# Substitutions in a minibinder against 30S ribosomal protein S6--L-glutamate ligase

The starting design was a 79-residue minibinder that laid two helices against a Planctomycetota 30S ribosomal protein S6--L-glutamate ligase. All structures were predicted, and every binding outcome was inferred from them, not measured.

Target sequence: MHLAVLASGNSWYLNDLRRAAAHRHRIDQVAFDLLRSHLHGSAAQVHSQNRDLAEYSAVLVRTMPPGSLERVVFRMDALAQLEATGTPVINSPRAIESAVDKYLALAKLQAVGLPIPPTVVCQSKDDAMDAFSALGGDVVVKPLFGGEGRGICRIADPDVAFRTFKALLQIDAVLYLQQFIDHEGCDLRLFVVGDEVLGIRRRNPSDWRTNVSRGAIAEPLDITIDLMEIAQRAARAVGAEIAGVDLLDGRDGRRWVLEVNAVPGWKALAETLEMDVAARVLTFIETRVEIQE

Starting design: MTFEEMKEVLEELLPDFIELIEDDDSENSWELFWQARFLRALLSDLIDYYYERGDPEEVEFLYEFLRRFEQYFDDEDDN

In silico complex, binder last:
């Protein structure tokens, strides 16, 4: 197949896809910031630079570069018009929009009955201080947008909370507070690709964060039927066909869904499982394209 | 306010910022800008707060943390 990948030219994931594609698939890098649409006749034409995206077998969406709200909205709307004309866009721009917004993603997970940690999202310091108390005085403060667990902090002191919310409001941030779930320094990263679910366990005995970048050790995870069902249900809740799903087991034995990512990375997963995850992604897209034909 | 918890917040935020600087992917520039603004706002408030209290060890830690953070911007003139 001829696949367009919306990514930077330096993307590790683009290079991994090109390696896995070998001579079986053609992979073209296309740029988000060069998306244009011509509204003419009966259908929208969507290009990146001089490349008509409708001529590709599919479009795989990777990380969007920074932009104003107006640019983000246009890029997603242009991809939605491309999808409406029959070109597969993976993930769908609607799924990406739902997942990138941590508030909307959690609301959708809750709506399908998946357990999420108690969460308050607000825009004023007084509401945030009230939420801090209502959540039990031990919270995780997160940026509304962002990836890879970056920019989160745990706060258990009300004066620290006050200073943190003051600083966030100075930069016009939305205040996102989530109850801290007491856990044994371990979480689960699941990767959904169509009907297949892969996973790792991340363990960090010295830090409540479990990201590998913070010194967490990743180990293979056996995917049980329960884990498969949770991951697939989480992906479907946001409409993602390829998704990262983060789970957390509390000390009380309760399992929580923390996050769904519609532009998931697979580098650590592939290394830990010693598996060609990019090849699995390409096989899924090829099958998806053949079914839609 | 426990200064020890504030130190933990700062030490939680700095590695994420360093990760973004060390990533060659231009797609991270928004997150880098956002986190730099957050860290600056937080450090500015904390330095003023502890300076007004006359807490010299806390102020010294915050200025040292600020130096660690700002060294990543000493090269912004390099473009």
């Amino acid at each position: 197949m001829h696949l367009a990948v919306l990514a930077s030219g330096n993307s590790w994931y683009l290079n991994d896809l090109r390696r896995a594609a070998a001579h079986r698939h053609r992979i073209d890098q296309v740029a988000f910031d060069l998306l244009r649409s011509h509204l003419h006749g009966s259908a929208a034409q969507v290009h990146s630079q001089n490349r008509d995206l409708a001529e590709y077998s599919a479009v795989l969406v990777r990380t969007m570069p920074p932009g104003s709200l107006e640019r983000v909205v246009f890029r997603m709307d242009a991809l939605a018009q491309l999808e409406a004309t029959g070109t597969p866009v993976i993930n769908s721009p609607r799924a990406i929009e739902s997942a990138v917004d941590k508030y909307l993603a959690l609301a959708k997970l809750q709506a399908v009955g998946l357990p999420i940690p108690p969460t308050v999202v607000c825009q004023s310091k007084d509401d945030a201080m009230d939420a801090f108390s209502a959540l039990g005085g031990d919270v995780v403060v997160k940026p509304l947008f962002g990836g890879e667990g970056r920019g989160i902090c745990r706060i258990a002191d009300p004066d620290v909370a006050f200073r943190t919310f003051k600083a966030l409001l100075q930069i016009d941030a939305v205040l996102y507070l989530q109850q801290f779930i007491d856990h044994e320094g371990c979480d689960l990263r699941l990767f959904v690709v169509g009907d297949e679910v892969l996973g790792i366990r991340r363990r960090n005995p010295s830090d409540w964060r479990t990201n590998v970048s913070r010194g967490a050790i990743a180990e293979p995870l056996d995917i049980t039927i329960d884990l498969m069902e949770i991951a697939q249900r989480a992906a479907r809740a946001v409409g993602a066909e390829i998704a990262g799903v983060d789970l957390l087991d509390g000390r009380d034995g309760r399992r929580w869904v923390l996050e769904v990512n519609a532009v998931p990375g697979w580098k650590a997963l592939a290394e830990t499982l010693e598996m060609d995850v990019a090849a699995r992604v390409l096989t899924f897209i090829e099958t998806r394209v053949e079914i839609q034909e | 306010m426990t200064f020890e918890e504030m130190k933990e917040v700062l030490e939680e935020l700095l590695p994420d910022f360093i990760e973004l600087i060390e990533d060659d992917d231009s797609e991270n520039s928004w997150e880098l800008f956002w986190q730099a603004r957050f860290l600056r706002a937080l450090l500015s408030d904390l330095i003023d707060y502890y300076y007004e209290r006359g807490d010299p060890e806390e102020v010294e830690f915050l200025y040292e943390f600020l130096r660690r953070f700002e060294q990543y911007f000493d090269d912004e003139d390099d473009n």

The binder's first helix ran past target V160 and C153 toward loops bearing R150, R209 and R214. Its second rested W34 and F38 against the target helix spanning R163 to I171. Each mutant was made from, and compared with, the best design so far, called the template. Substituted positions always belong to the binder.

## R to Q at position 37 and L to T at position 42

Binder R37 lay against target I171, and binder L42 against target A167. Replacing both was predicted to impair binding. The mutant could not be placed reliably. Shorter, polar side chains may have covered this nonpolar surface less well, though neither substitution was tested alone.

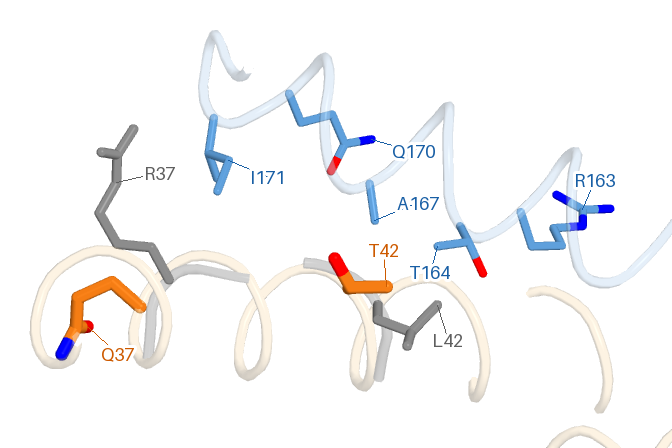
R to Q at position 37 and L to T at position 42, overlaid on the template pose near target A167 and I171, with old side chains gray, new ones orange and target residues blue. Only one of the repeated predictions is pictured each time, with dashes for its possible hydrogen bonds; the text goes by what most predictions agree on, which may be fewer bonds.

## M to L at position 6 and E to A at position 27

Binder M6 touched target V160 and R163, while binder E27 touched target T63 and hydrogen-bonded to the target S8 backbone. Predicted binding was essentially unchanged, and the template was kept. L6 had no consistent partner, and A27 only grazed target T63 and M64. A new hydrogen bond from binder D25 to target S11 may have helped offset these losses.

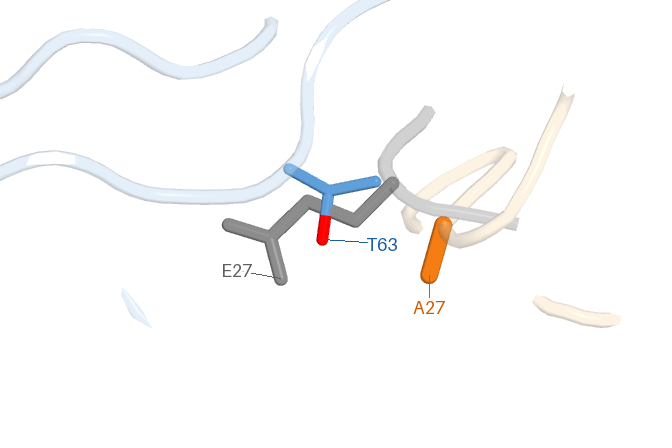
E to A at position 27 near target T63, with the template overlaid on the mutant pose.

## N to L at position 28 and D to R at position 45

Binder N28 brushed target R150, and binder D45 formed salt bridges with target R163 and K166. This pair was predicted to diminish binding greatly, and no dependable pose emerged. Arginine at position 45 would face two positive charges, making repulsion plausible, although position 28 may also have contributed.

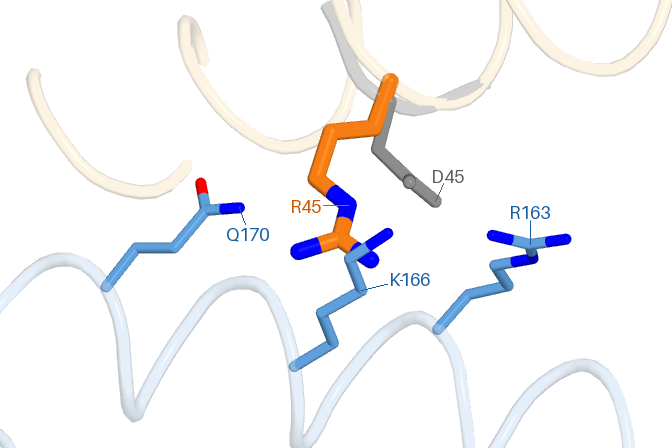
D to R at position 45, overlaid on the template pose near target R163, K166 and Q170.

## E to R at position 11 and R to I at position 37

Binder E11 had no regular contact, whereas binder R37 rested on target I171. Together the substitutions were predicted to impair binding. The mutant's placement was uncertain, so contacts could not explain the decline.

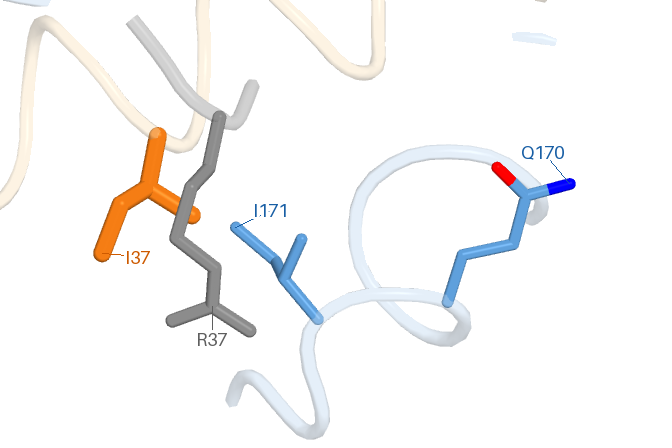
R to I at position 37 beside target Q170 and I171.

## E to T at position 31

Binder E31 formed a salt bridge with target R150 and a hydrogen bond to the target G147 backbone. Threonine was predicted to diminish binding. No reliable complex was obtained, but a short, neutral side chain presumably could not replace the carboxylate.

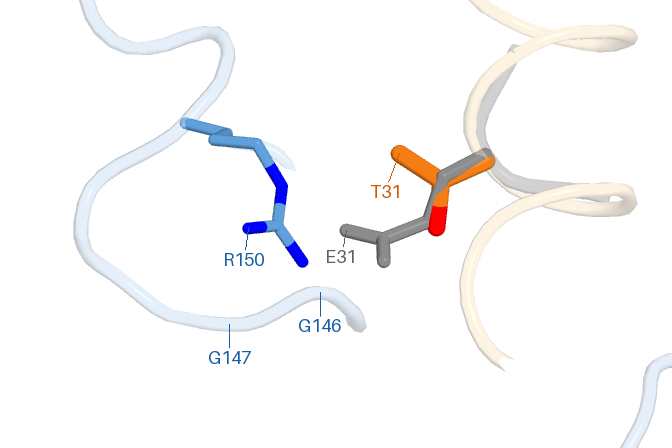
E to T at position 31, overlaid on the template pose near target G146, G147 and R150.

## D to F at position 45

Binder D45, the partner of target R163 and K166, was next changed alone. The substitution was predicted to impair binding severely, leaving the pose unresolved. Both replacements tried here removed the negative charge, suggesting that this basic patch needed an acidic partner.

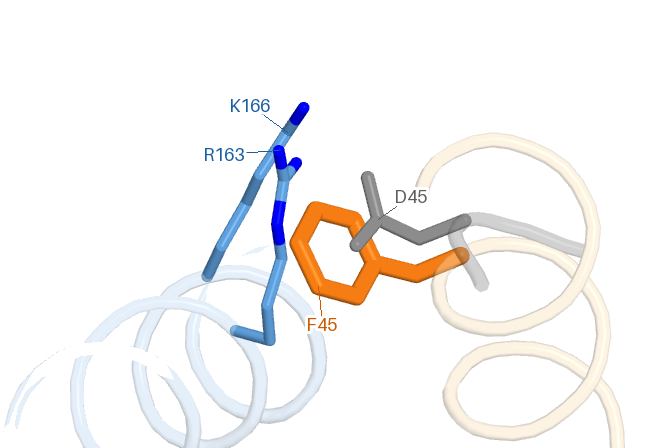
D to F at position 45, overlaid on the template pose near target R163 and K166.

## E to G at position 12

Binder E12 hydrogen-bonded to target W208 and the R154 backbone, and its own backbone bonded to target R209 and R214. Glycine was predicted to improve binding, and this mutant became the template. Only the backbone bond to target R214 remained, so contacts did not explain the gain. Removing the side chain may have relieved crowding.

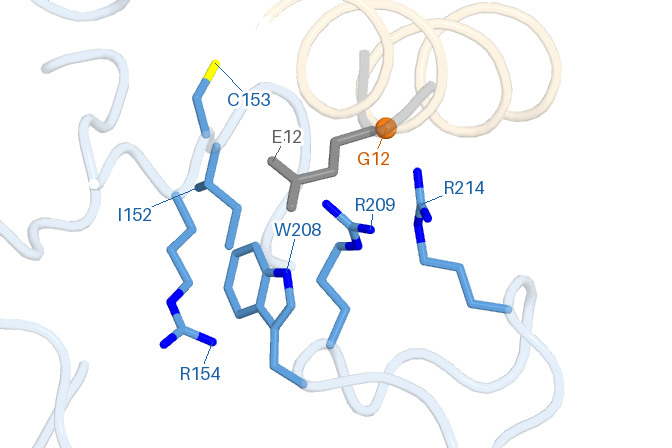
E to G at position 12 among target R154, W208, R209 and R214.

## E to M at position 31

In the new template, binder E31 still engaged target G147 and R150. Methionine was predicted to impair binding. It settled against target P143 and G146, but this nonpolar contact apparently did not compensate for the lost polar interactions.

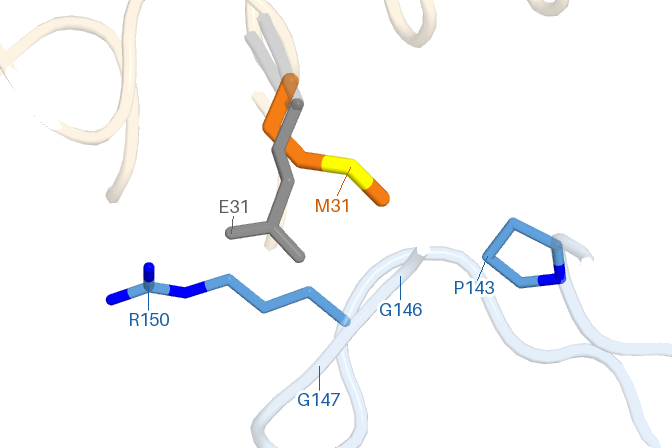
E to M at position 31 near target P143, G146, G147 and R150.

## E to V at position 31

The same glutamate, linked to target G147 and R150, was changed to valine. This was predicted to diminish binding. V31 merely skimmed target F145 and G146, and although binder L42 gained contact with target R163, the missing salt bridge probably mattered more.

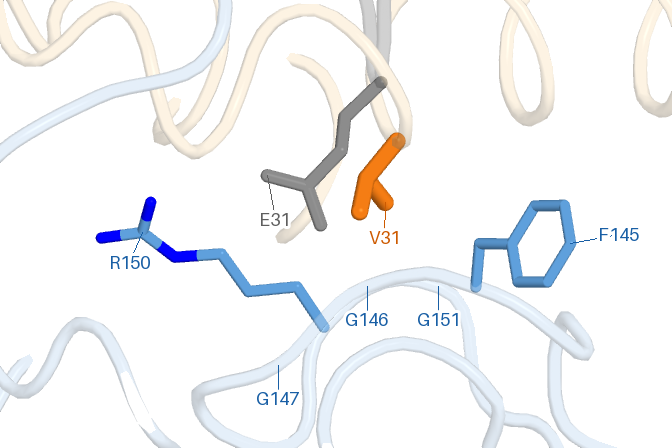
E to V at position 31 near target F145, G146, G147 and R150.

## E to R at position 11

Binder E11 made only glancing contact with target R214 in this template. Arginine alone was predicted to impair binding. Its contact was equally marginal, leaving the cause unclear, though longer-range repulsion from the target's arginines was possible.

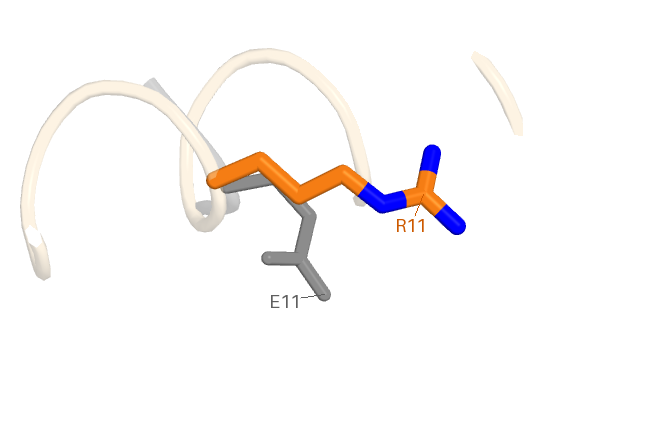
E to R at position 11, with no target residue near enough to be drawn.

## E to P at position 31

Proline next replaced binder E31, which bridged target G147 and R150. The change was predicted to diminish binding. P31 made no lasting contact, although binder E19 gained one with target S213. Proline can disturb a helix, but loss of charge was the likelier common cause across threonine, methionine, valine and proline.

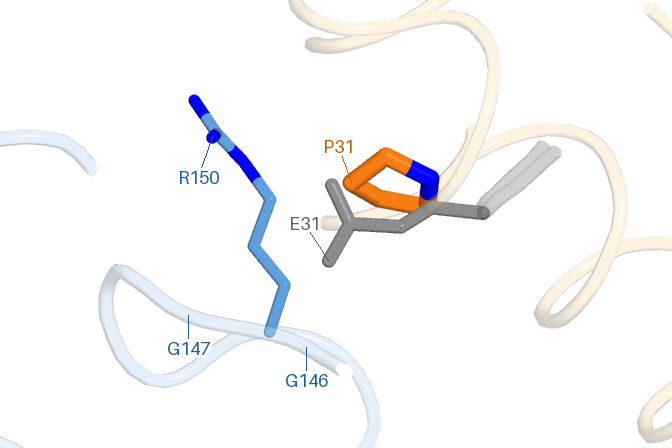
E to P at position 31 near target G146, G147 and R150.

## P to G at position 15

Binder P15, within the first helix, sat against target R214. Glycine was predicted to boost binding greatly and was carried forward. G15 scarcely reached that arginine. Elsewhere, a close approach of like charges between binder E5 and target D157 disappeared, as did the bond from binder E31 to target G147. Removing proline restores a backbone amide hydrogen and may have let the helix settle more favorably.

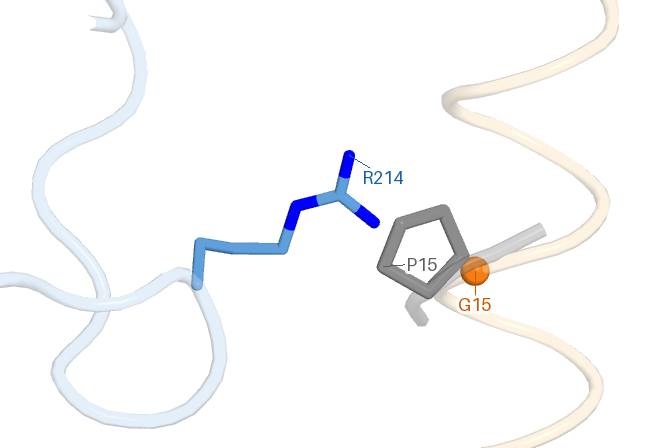
P to G at position 15 beside target R214.

## M to K at position 1 and W to Y at position 30

In this template, binder M1 and W30 lightly touched target D157 and F145, respectively. The pair was predicted to improve binding, and both entered the template. K1 remained peripheral, while Y30 packed against target F145. Binder D25 and E27 gained hydrogen bonds to target S11 and N10, respectively, though binder S29 left target P66. The smaller ring may have fitted better, but neither substitution could be credited separately.

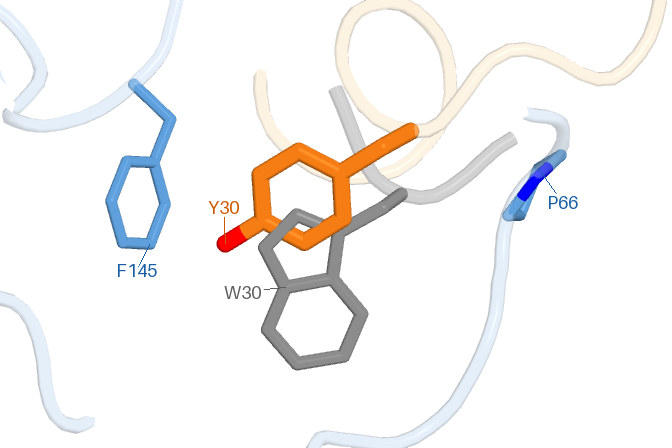
W to Y at position 30 near target P66 and F145.

## E to V at position 5

Binder E5 lay against target I155, A156, D157 and V160, hydrogen-bonding to the backbones of A156 and D157. Valine was predicted to impair binding and was not retained. It touched only target V160, and binder D25 and E27 also lost contacts. The likely cause was that valine's side chain cannot accept hydrogen bonds.

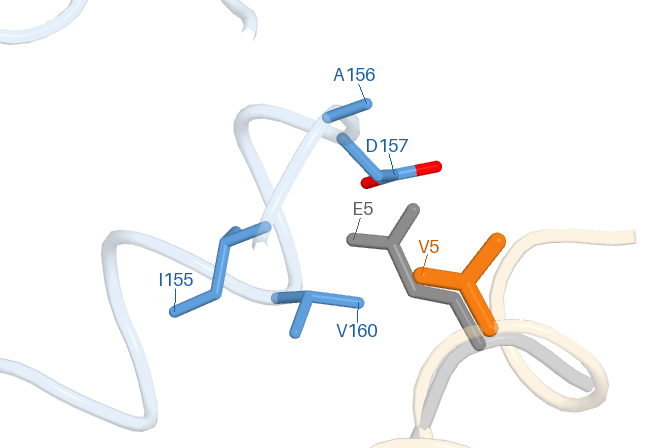
E to V at position 5 near target I155, A156, D157 and V160.

## The resulting design

The best design combined M to K at position 1, E to G at position 12, P to G at position 15 and W to Y at position 30. Together these were predicted to improve binding greatly over the start, and the interface was modelled with confidence.

Final design: KTFEEMKEVLEGLLGDFIELIEDDDSENSYELFWQARFLRALLSDLIDYYYERGDPEEVEFLYEFLRRFEQYFDDEDDN

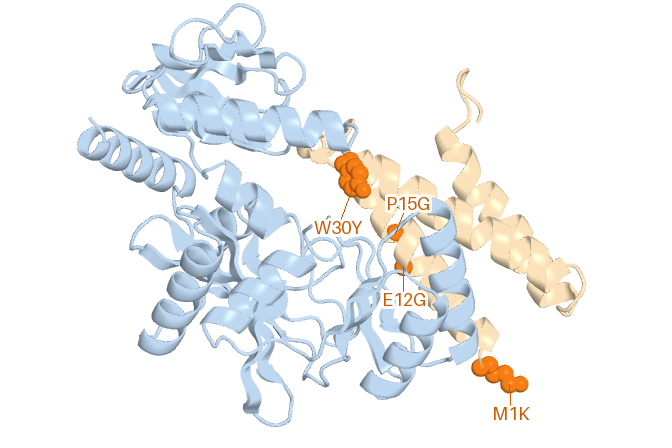
The final complex, with the target pale blue, the binder pale orange and the substituted side chains as orange spheres.

## What the predictions favored

The predictions favored acidic binder residues opposite the target's basic ones, notably D45 against target R163 and K166, and E31 against target R150. Binder D16 similarly paired with target R214 but was never varied. At position 5, glutamate, which bonded to the target backbone, was preferred to valine.

Binder W34 and F38, also unvaried, covered the nonpolar surface around target L168, flanked by binder R37 and L42. Near target R214, glycine was favored over glutamate at position 12 and especially over proline at position 15. Tyrosine at position 30, against target F145, was favored in combination with lysine at position 1.

The changes to avoid, by these predictions, were removing the carboxylates at positions 5, 31 and above all 45, placing arginine at position 11, and making positions 37 and 42 shorter and polar together.